# Designing a minibinder for glutathione S-transferase Mu 4

This site on glutathione S-transferase Mu 4, from Boreoeutheria, mixes aromatic and aliphatic surfaces with charged side chains and exposed backbone. A binder has to cover the nonpolar parts without leaving buried polar groups unpaired. All structures here are predictions, and every statement about binding is inferred from them, with nothing measured.

Target sequence: MAMTLGYWDIRGLAHAIRLLLEYTDSSYEEKRYTMGDAPDYDRSQWLSEKFTLGLDFPNLPYLIDGARKITQSNAILRYIARKHDLCGETEEEKIRVDILENQLMDTRMELARICYNPDFGLKKISAYMKSSRFLPTPMFC

Starting 69-residue binder: GVYPVDDNAFLKLEGGDWVLYKYDEDTGEPYIVFVANDDSVTFYNPDEFDDEVLEIIFDAFMLIMELMQ

In silico complex, binder last:
């Protein structure tokens, strides 16, 4: 049965997920939601379904794969990667993946600290994120 | 235009600035989390940020980087 990926009708957080689904030749459908214009920014298309999809932690994006219902873009990426054996098979490969995941978590904690000392602009933030390997596809495991 | 992040937050490009909005859980009204441009980012009430808001901020910066390409 085909999986269902739900998200807004933009690339956004679903971009890496869509690329990974295509890379793995996965069978999936999309539910794309639209947000209304100013001043209301109406979310009613999503909100009408939010609590009826059976998601434990309702949010966008979500992935439904039969009985498995996953939210949070990083969790979705890891789920797809594990399903297709993209997360290493040897103990050495698993150790490498664990190290990389911890480096990503450390980087997220550093961004949290920036929120309390905001002497950064988008130019510096972009440089920081590139140097810290925020890119999700090769490192989401 | 308006660029949603997750189900409870969105970005808007206003006068050369990227503004991150999040919906207030009690009123349902959007409020500003940050305003950002090339040279600065201003966070509004950062002492009130919890882990959820910090994750939204991270995801918003990723989206801005994508949209600016």
């Amino acid at each position: 049965m085909a999986m269902t990926l739900g998200y807004w009708d933009i690339r956004g957080l679903a971009h890496a997920i869509r690329l990974l689904l295509e890379y793995t030749d996965s069978s999936y459908e999309e539910k794309r939601y639209t947000m209304g214009d100013a001043p209301d920014y109406d979310r009613s298309q999503w909100l009408s379904e939010k609590f009826t999809l059976g998601l434990d932690f309702p949010n966008l994006p979500y992935l439904i794969d039969g009985a498995r219902k996953i939210t949070q873009s990083n969790a979705i990426l890891r789920y797809i990667a594990r399903k297709h054996d993209l997360c290493g098979e040897t103990e050495e490969e698993k150790i490498r993946v664990d190290i990389l995941e911890n480096q990503l978590m450390d980087t997220r904690m550093e961004l949290a600290r920036i929120c309390y000392n905001p002497d950064f602009g988008l130019k510096k933030i972009s440089a920081y994120m590139k140097s810290s390997r925020f890119l999700p596809t090769p490192m989401f495991c | 235009g308006v660029y949603p992040v997750d189900d409870n937050a969105f970005l808007k490009l206003e006068g050369g600035d990227w503004v991150l909005y999040k919906y207030d859980e009690d009123t349902g009204e959007p409020y500003i989390v940050f305003v950002a441009n090339d040279d600065s980012v201003t966070f509004y009430n950062p002492d009130e940020f919890d882990d959820e808001v910090l994750e939204i901020i991270f995801d918003a910066f990723m989206l801005i980087m994508e949209l600016m390409q």

Each step mutates the working design, the best binder so far, and is compared with it.

## The N-terminal loop and the surface around target Y41

The first step changes Y to W at position 3 and D to V at position 7, giving a poorer predicted binder. Binder Y3 only grazes target I10, but D7, in the same loop, hydrogen-bonds to target R43, W46 and N59 and forms a salt bridge with K50. The variant has no reliable placement. Losing the carboxylate is a plausible cause, though the mutations are not separated.

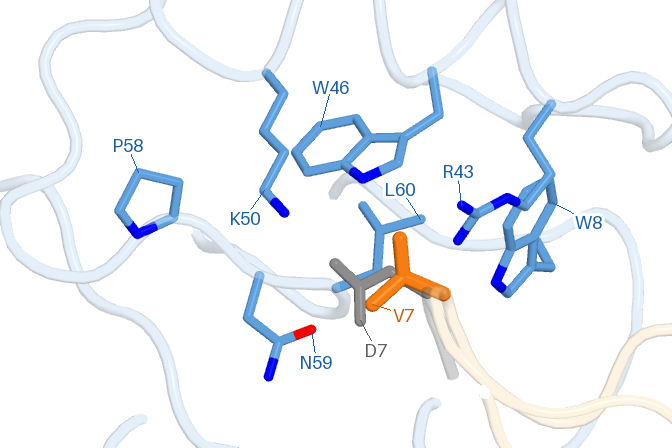
D to V at position 7 near target R43, W46, K50 and N59, with the old side chain gray, the new one orange and target residues blue. Throughout, dashed lines are the polar contacts of just the one model drawn; some don't hold up in repeat predictions, and the text doesn't count them.

Y to F at position 23, in the second strand, is predicted to be very helpful and enters the working design. The tyrosine hydrogen-bonds to the backbone of target Y41 and rests against R43. Phenylalanine gives up that bond but contacts M35, Y41 and R43, while binder P30 reaches target Y41 and binder L63 reaches target G12. Removing the hydroxyl may allow closer nonpolar packing.

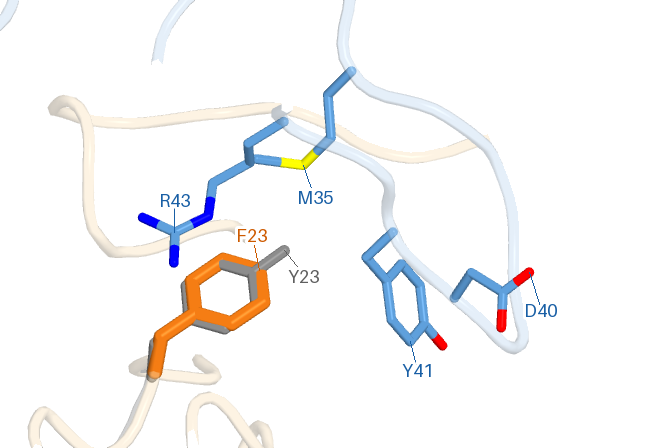
Y to F at position 23, with target M35, Y41 and R43.

In the helix, L to Y at position 63 is predicted to be harmless. The larger ring keeps the contact with target G12 and adds I10, but brings no evident gain, so leucine stays.

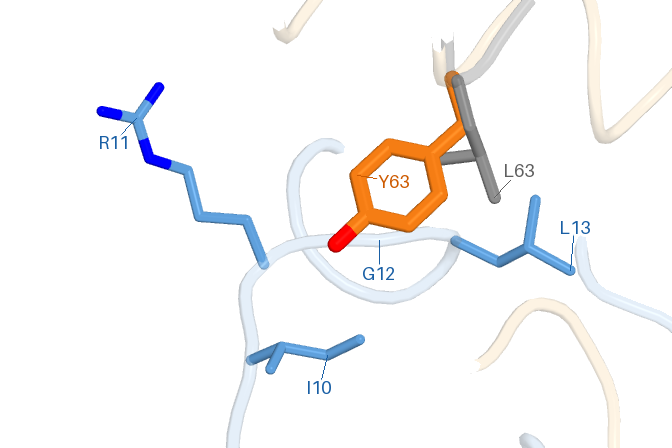
L to Y at position 63, with target I10, G12 and L13.

F to L at position 10 yields a much poorer predicted binder. The phenylalanine, in the first strand, lies against target M35 and Y41, whereas the leucine variant cannot be placed with confidence. A smaller, branched side chain may fail to supply the flat face that suits this methionine and tyrosine.

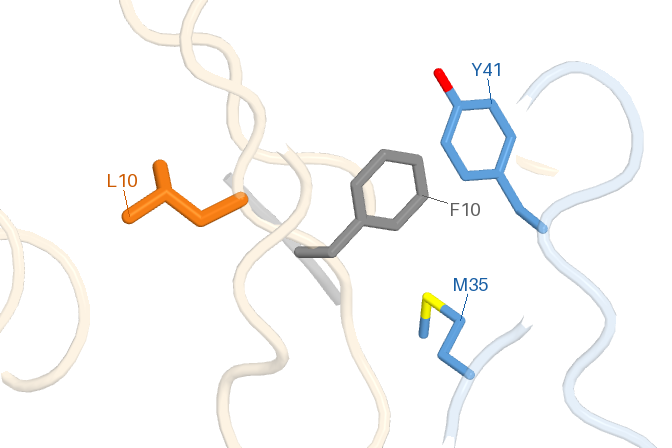
F to L at position 10, with target M35 and Y41.

## The backbone pairing and neighbouring contacts

D to A at position 38 is predicted to be helpful and is carried forward. Both versions of this loop residue pair backbone to backbone with target L122 and K123 and touch the lysine. Elsewhere, binder D39 gains a salt bridge to target K123, and binder L63 meets target L13. The unchanged local contacts leave the cause uncertain.

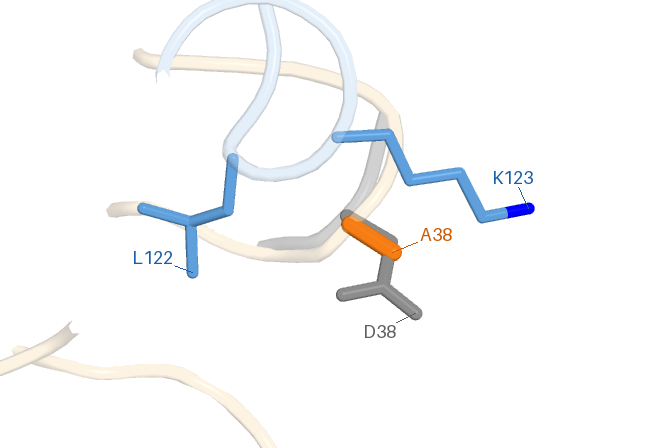
D to A at position 38, with target L122 and K123.

Combining D to F at position 7 with D to Y at position 39 is predicted to be very harmful. Aromatic rings replace the loop carboxylates that pair with target K50 and K123, respectively, and no dependable binding mode emerges. Either loss, or the added bulk, could be responsible.

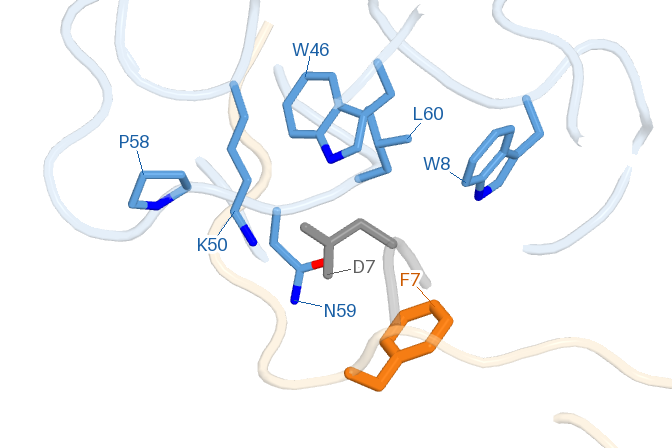
D to F at position 7, with the variant laid onto the earlier design's pose, near target W46, K50 and N59.

V to I at position 41 and I to L at position 57 are together predicted to be harmless, and neither is kept. In the fourth strand, isoleucine preserves the backbone bond to target F120 and extends the packing from G121 to F120 and I125. Helix position 57 goes from brushing target L111 to having no consistent contact.

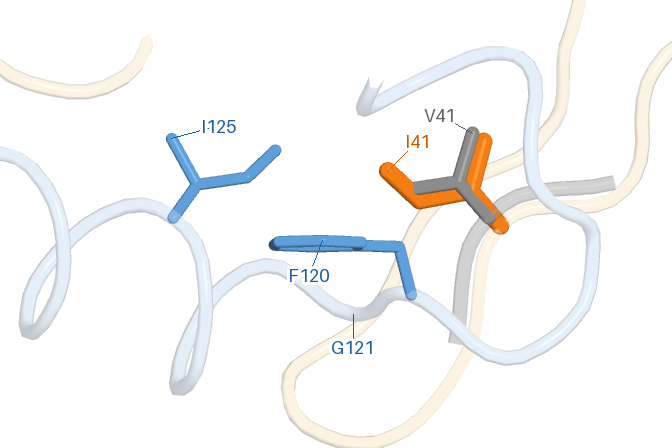
V to I at position 41, with target F120, G121 and I125.

## The hydrophobic face and its bordering loops

V to I at position 5 with F to L at position 43 makes a better predicted binder, which becomes the working design. In the N-terminal loop, I5 retains the backbone bond to target Y7 and adds contact with L13, which binder L63 now leaves. In the fourth strand, position 43 shifts from target I114 and C115 to C115 and Y116. Binder P46 gains a backbone bond to target Y116, and binder F61 reaches target C115. The nonpolar fit may improve, but neither mutation can be credited alone.

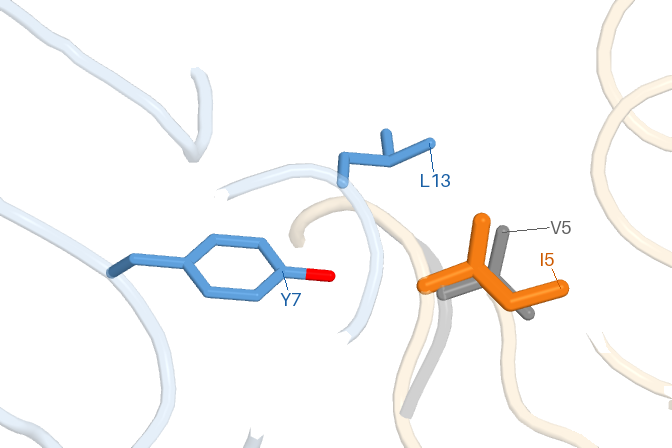
V to I at position 5, with target Y7 and L13.

The helix mutations F to L at position 58 and I to L at position 64 leave predicted binding about the same and are not adopted. L58 still meets target R108 and L111 but misses F134. Position 64 loosens its hold on target L122, where binder M68 arrives and M65 withdraws, and the bond from binder P46 to target Y116 disappears.

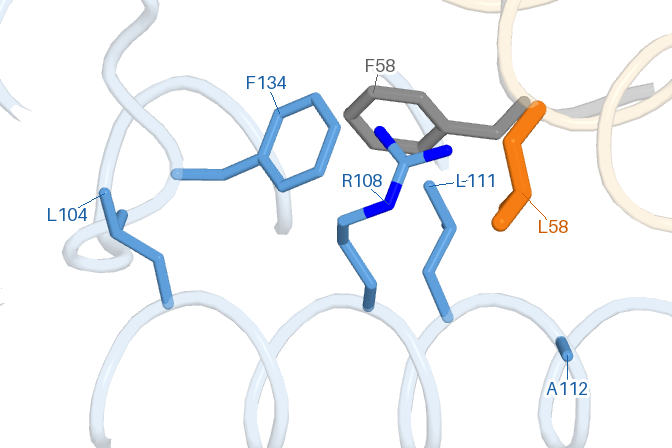
F to L at position 58, with target R108, L111 and F134.

Reverting A to D at position 38 is predicted to be harmless, and alanine remains. The backbone pairing with target L122 and K123 persists. This neutral reversal suggests that alanine's earlier advantage is fragile or depends on the surrounding sequence.

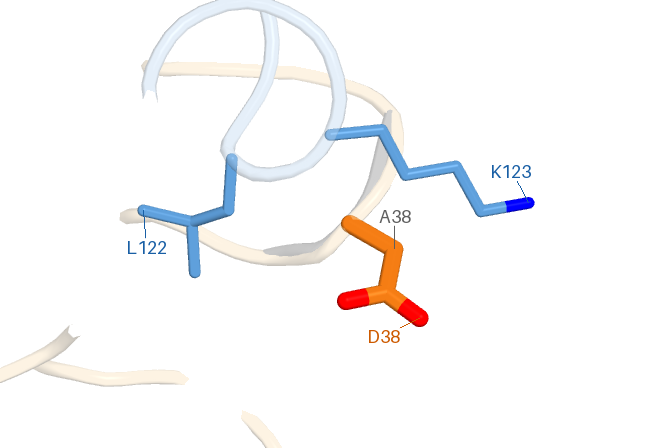
A to D at position 38, with target L122 and K123.

D to F at position 7 together with K to R at position 12 produces a much poorer predicted binder, with no trustworthy pose. Binder K12, in the first strand, had touched and hydrogen-bonded to target Y41, so its replacement may contribute. However, every variant lacking D7 fares badly, which points toward the aspartate's polar network without isolating it.

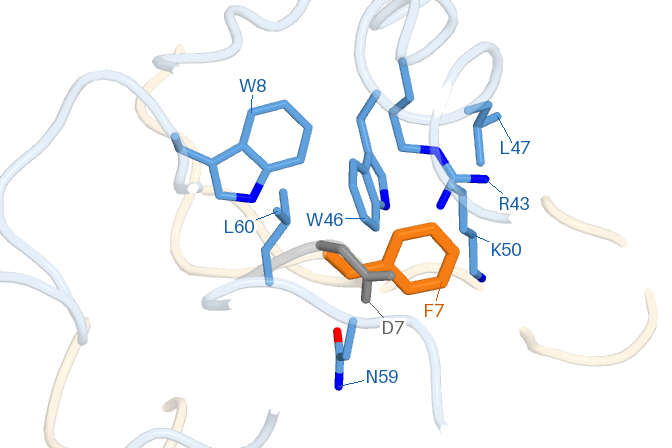
D to F at position 7, with target R43, W46, K50 and N59.

N to I at position 37, in the third strand, is predicted to be harmless and is set aside. Its bond to target L122 runs between backbones, which probably explains the tolerance. Binder W18 gains contact with target L122, while binder P46 loses its bond to target Y116.

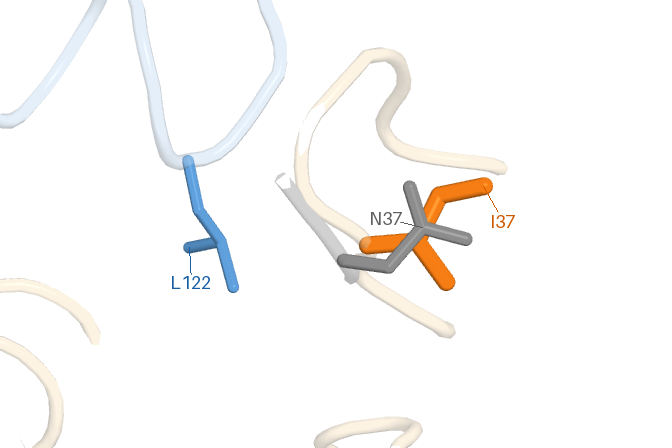
N to I at position 37, with target L122.

Lengthening D to E at position 39 is also predicted to be harmless, and the working design stays. The salt bridge to target K123 gives way to faint contacts along D119 to K123. That exposed loop interaction therefore appears dispensable.

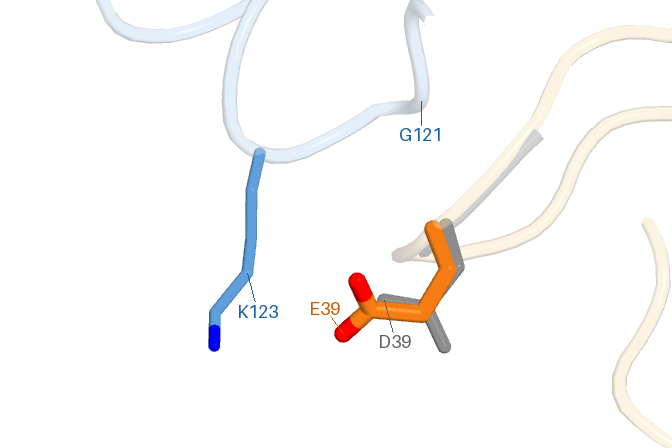
D to E at position 39, with target G121 and K123.

## The surroundings of target W8, I10 and M35

D to S at position 6 is predicted to be harmful. Serine keeps the loop's backbone bond to target W8 but loses contact with N59. Binder N8 also loses its hydrogen bond to target R43, and binder L63 leaves target G12, suggesting that the aspartate helps seat the loop.

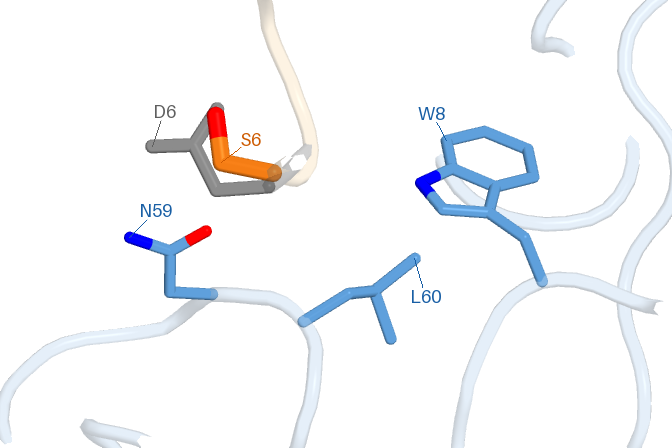
D to S at position 6, with target W8, N59 and L60.

Y to E at position 3 plus F to M at position 58 gives a comparable predicted binder and is not retained. Glutamate makes firmer contact with target I10 than tyrosine does. Methionine, like leucine before it, holds target R108 and L111 without F134, and the bond from binder P46 to target Y116 again drops out.

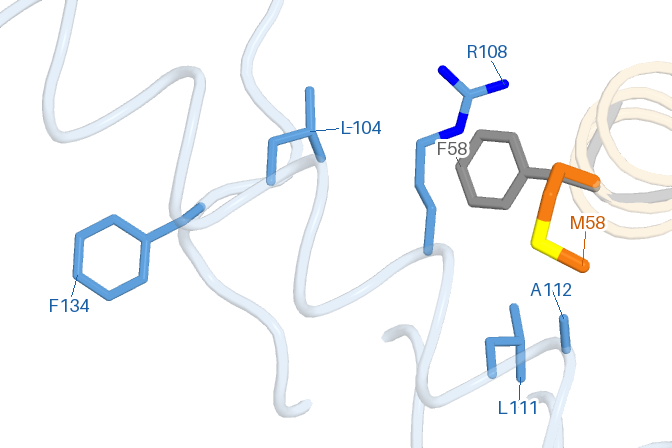
F to M at position 58, with target R108, L111 and F134.

F to Y at position 10 is predicted to be very harmful. The ring still contacts target M35 and Y41, and binder D6 gains a hydrogen bond to target N59. However, binder F23 and P30 both lose target Y41, and binder L63 loses target G12. The hydroxyl may disturb a closely fitted cluster. With the leucine result, this suggests a need for both phenylalanine's shape and its nonpolar character.

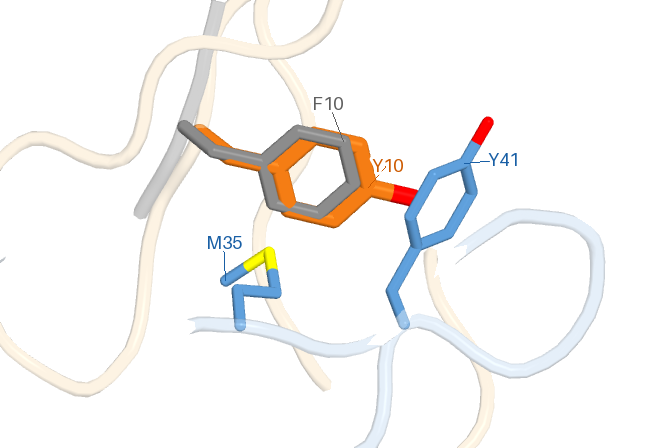
F to Y at position 10, with target M35 and Y41.

## What the target wants from a binder

The best design carries I5, F23, A38 and L43. It has a confidently modelled interface and is a much better predicted binder than the start.

Final sequence: GVYPIDDNAFLKLEGGDWVLYKFDEDTGEPYIVFVANADSVTLYNPDEFDDEVLEIIFDAFMLIMELMQ

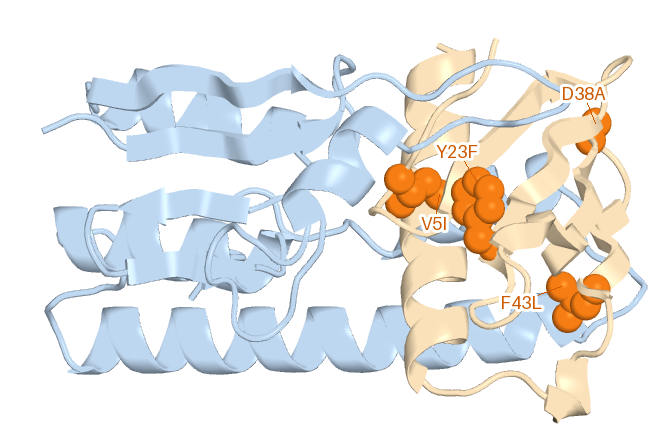
The whole final complex, with the target pale blue, the binder pale orange and side chains that differ from the start as orange spheres.

The predictions favor phenylalanine at binder positions 10 and 23, against target M35 and Y41. They also favor aspartate at position 6, beside target N59, and probably at position 7, facing target W46 and K50. The aliphatic pair I5 and L43 suits target L13, C115 and Y116, with support only as a pair.

Binder positions 37, 38 and 41 supply backbone bonds to the target stretch from F120 to K123 and accept the side chains tried. The helix covers target L111, L122 and M129 with hydrophobic residues, with some latitude at positions 58, 63 and 64.

The predictions argue against a hydroxyl on either key phenylalanine, leucine at position 10, serine at position 6 and, less directly, hydrophobic residues at position 7.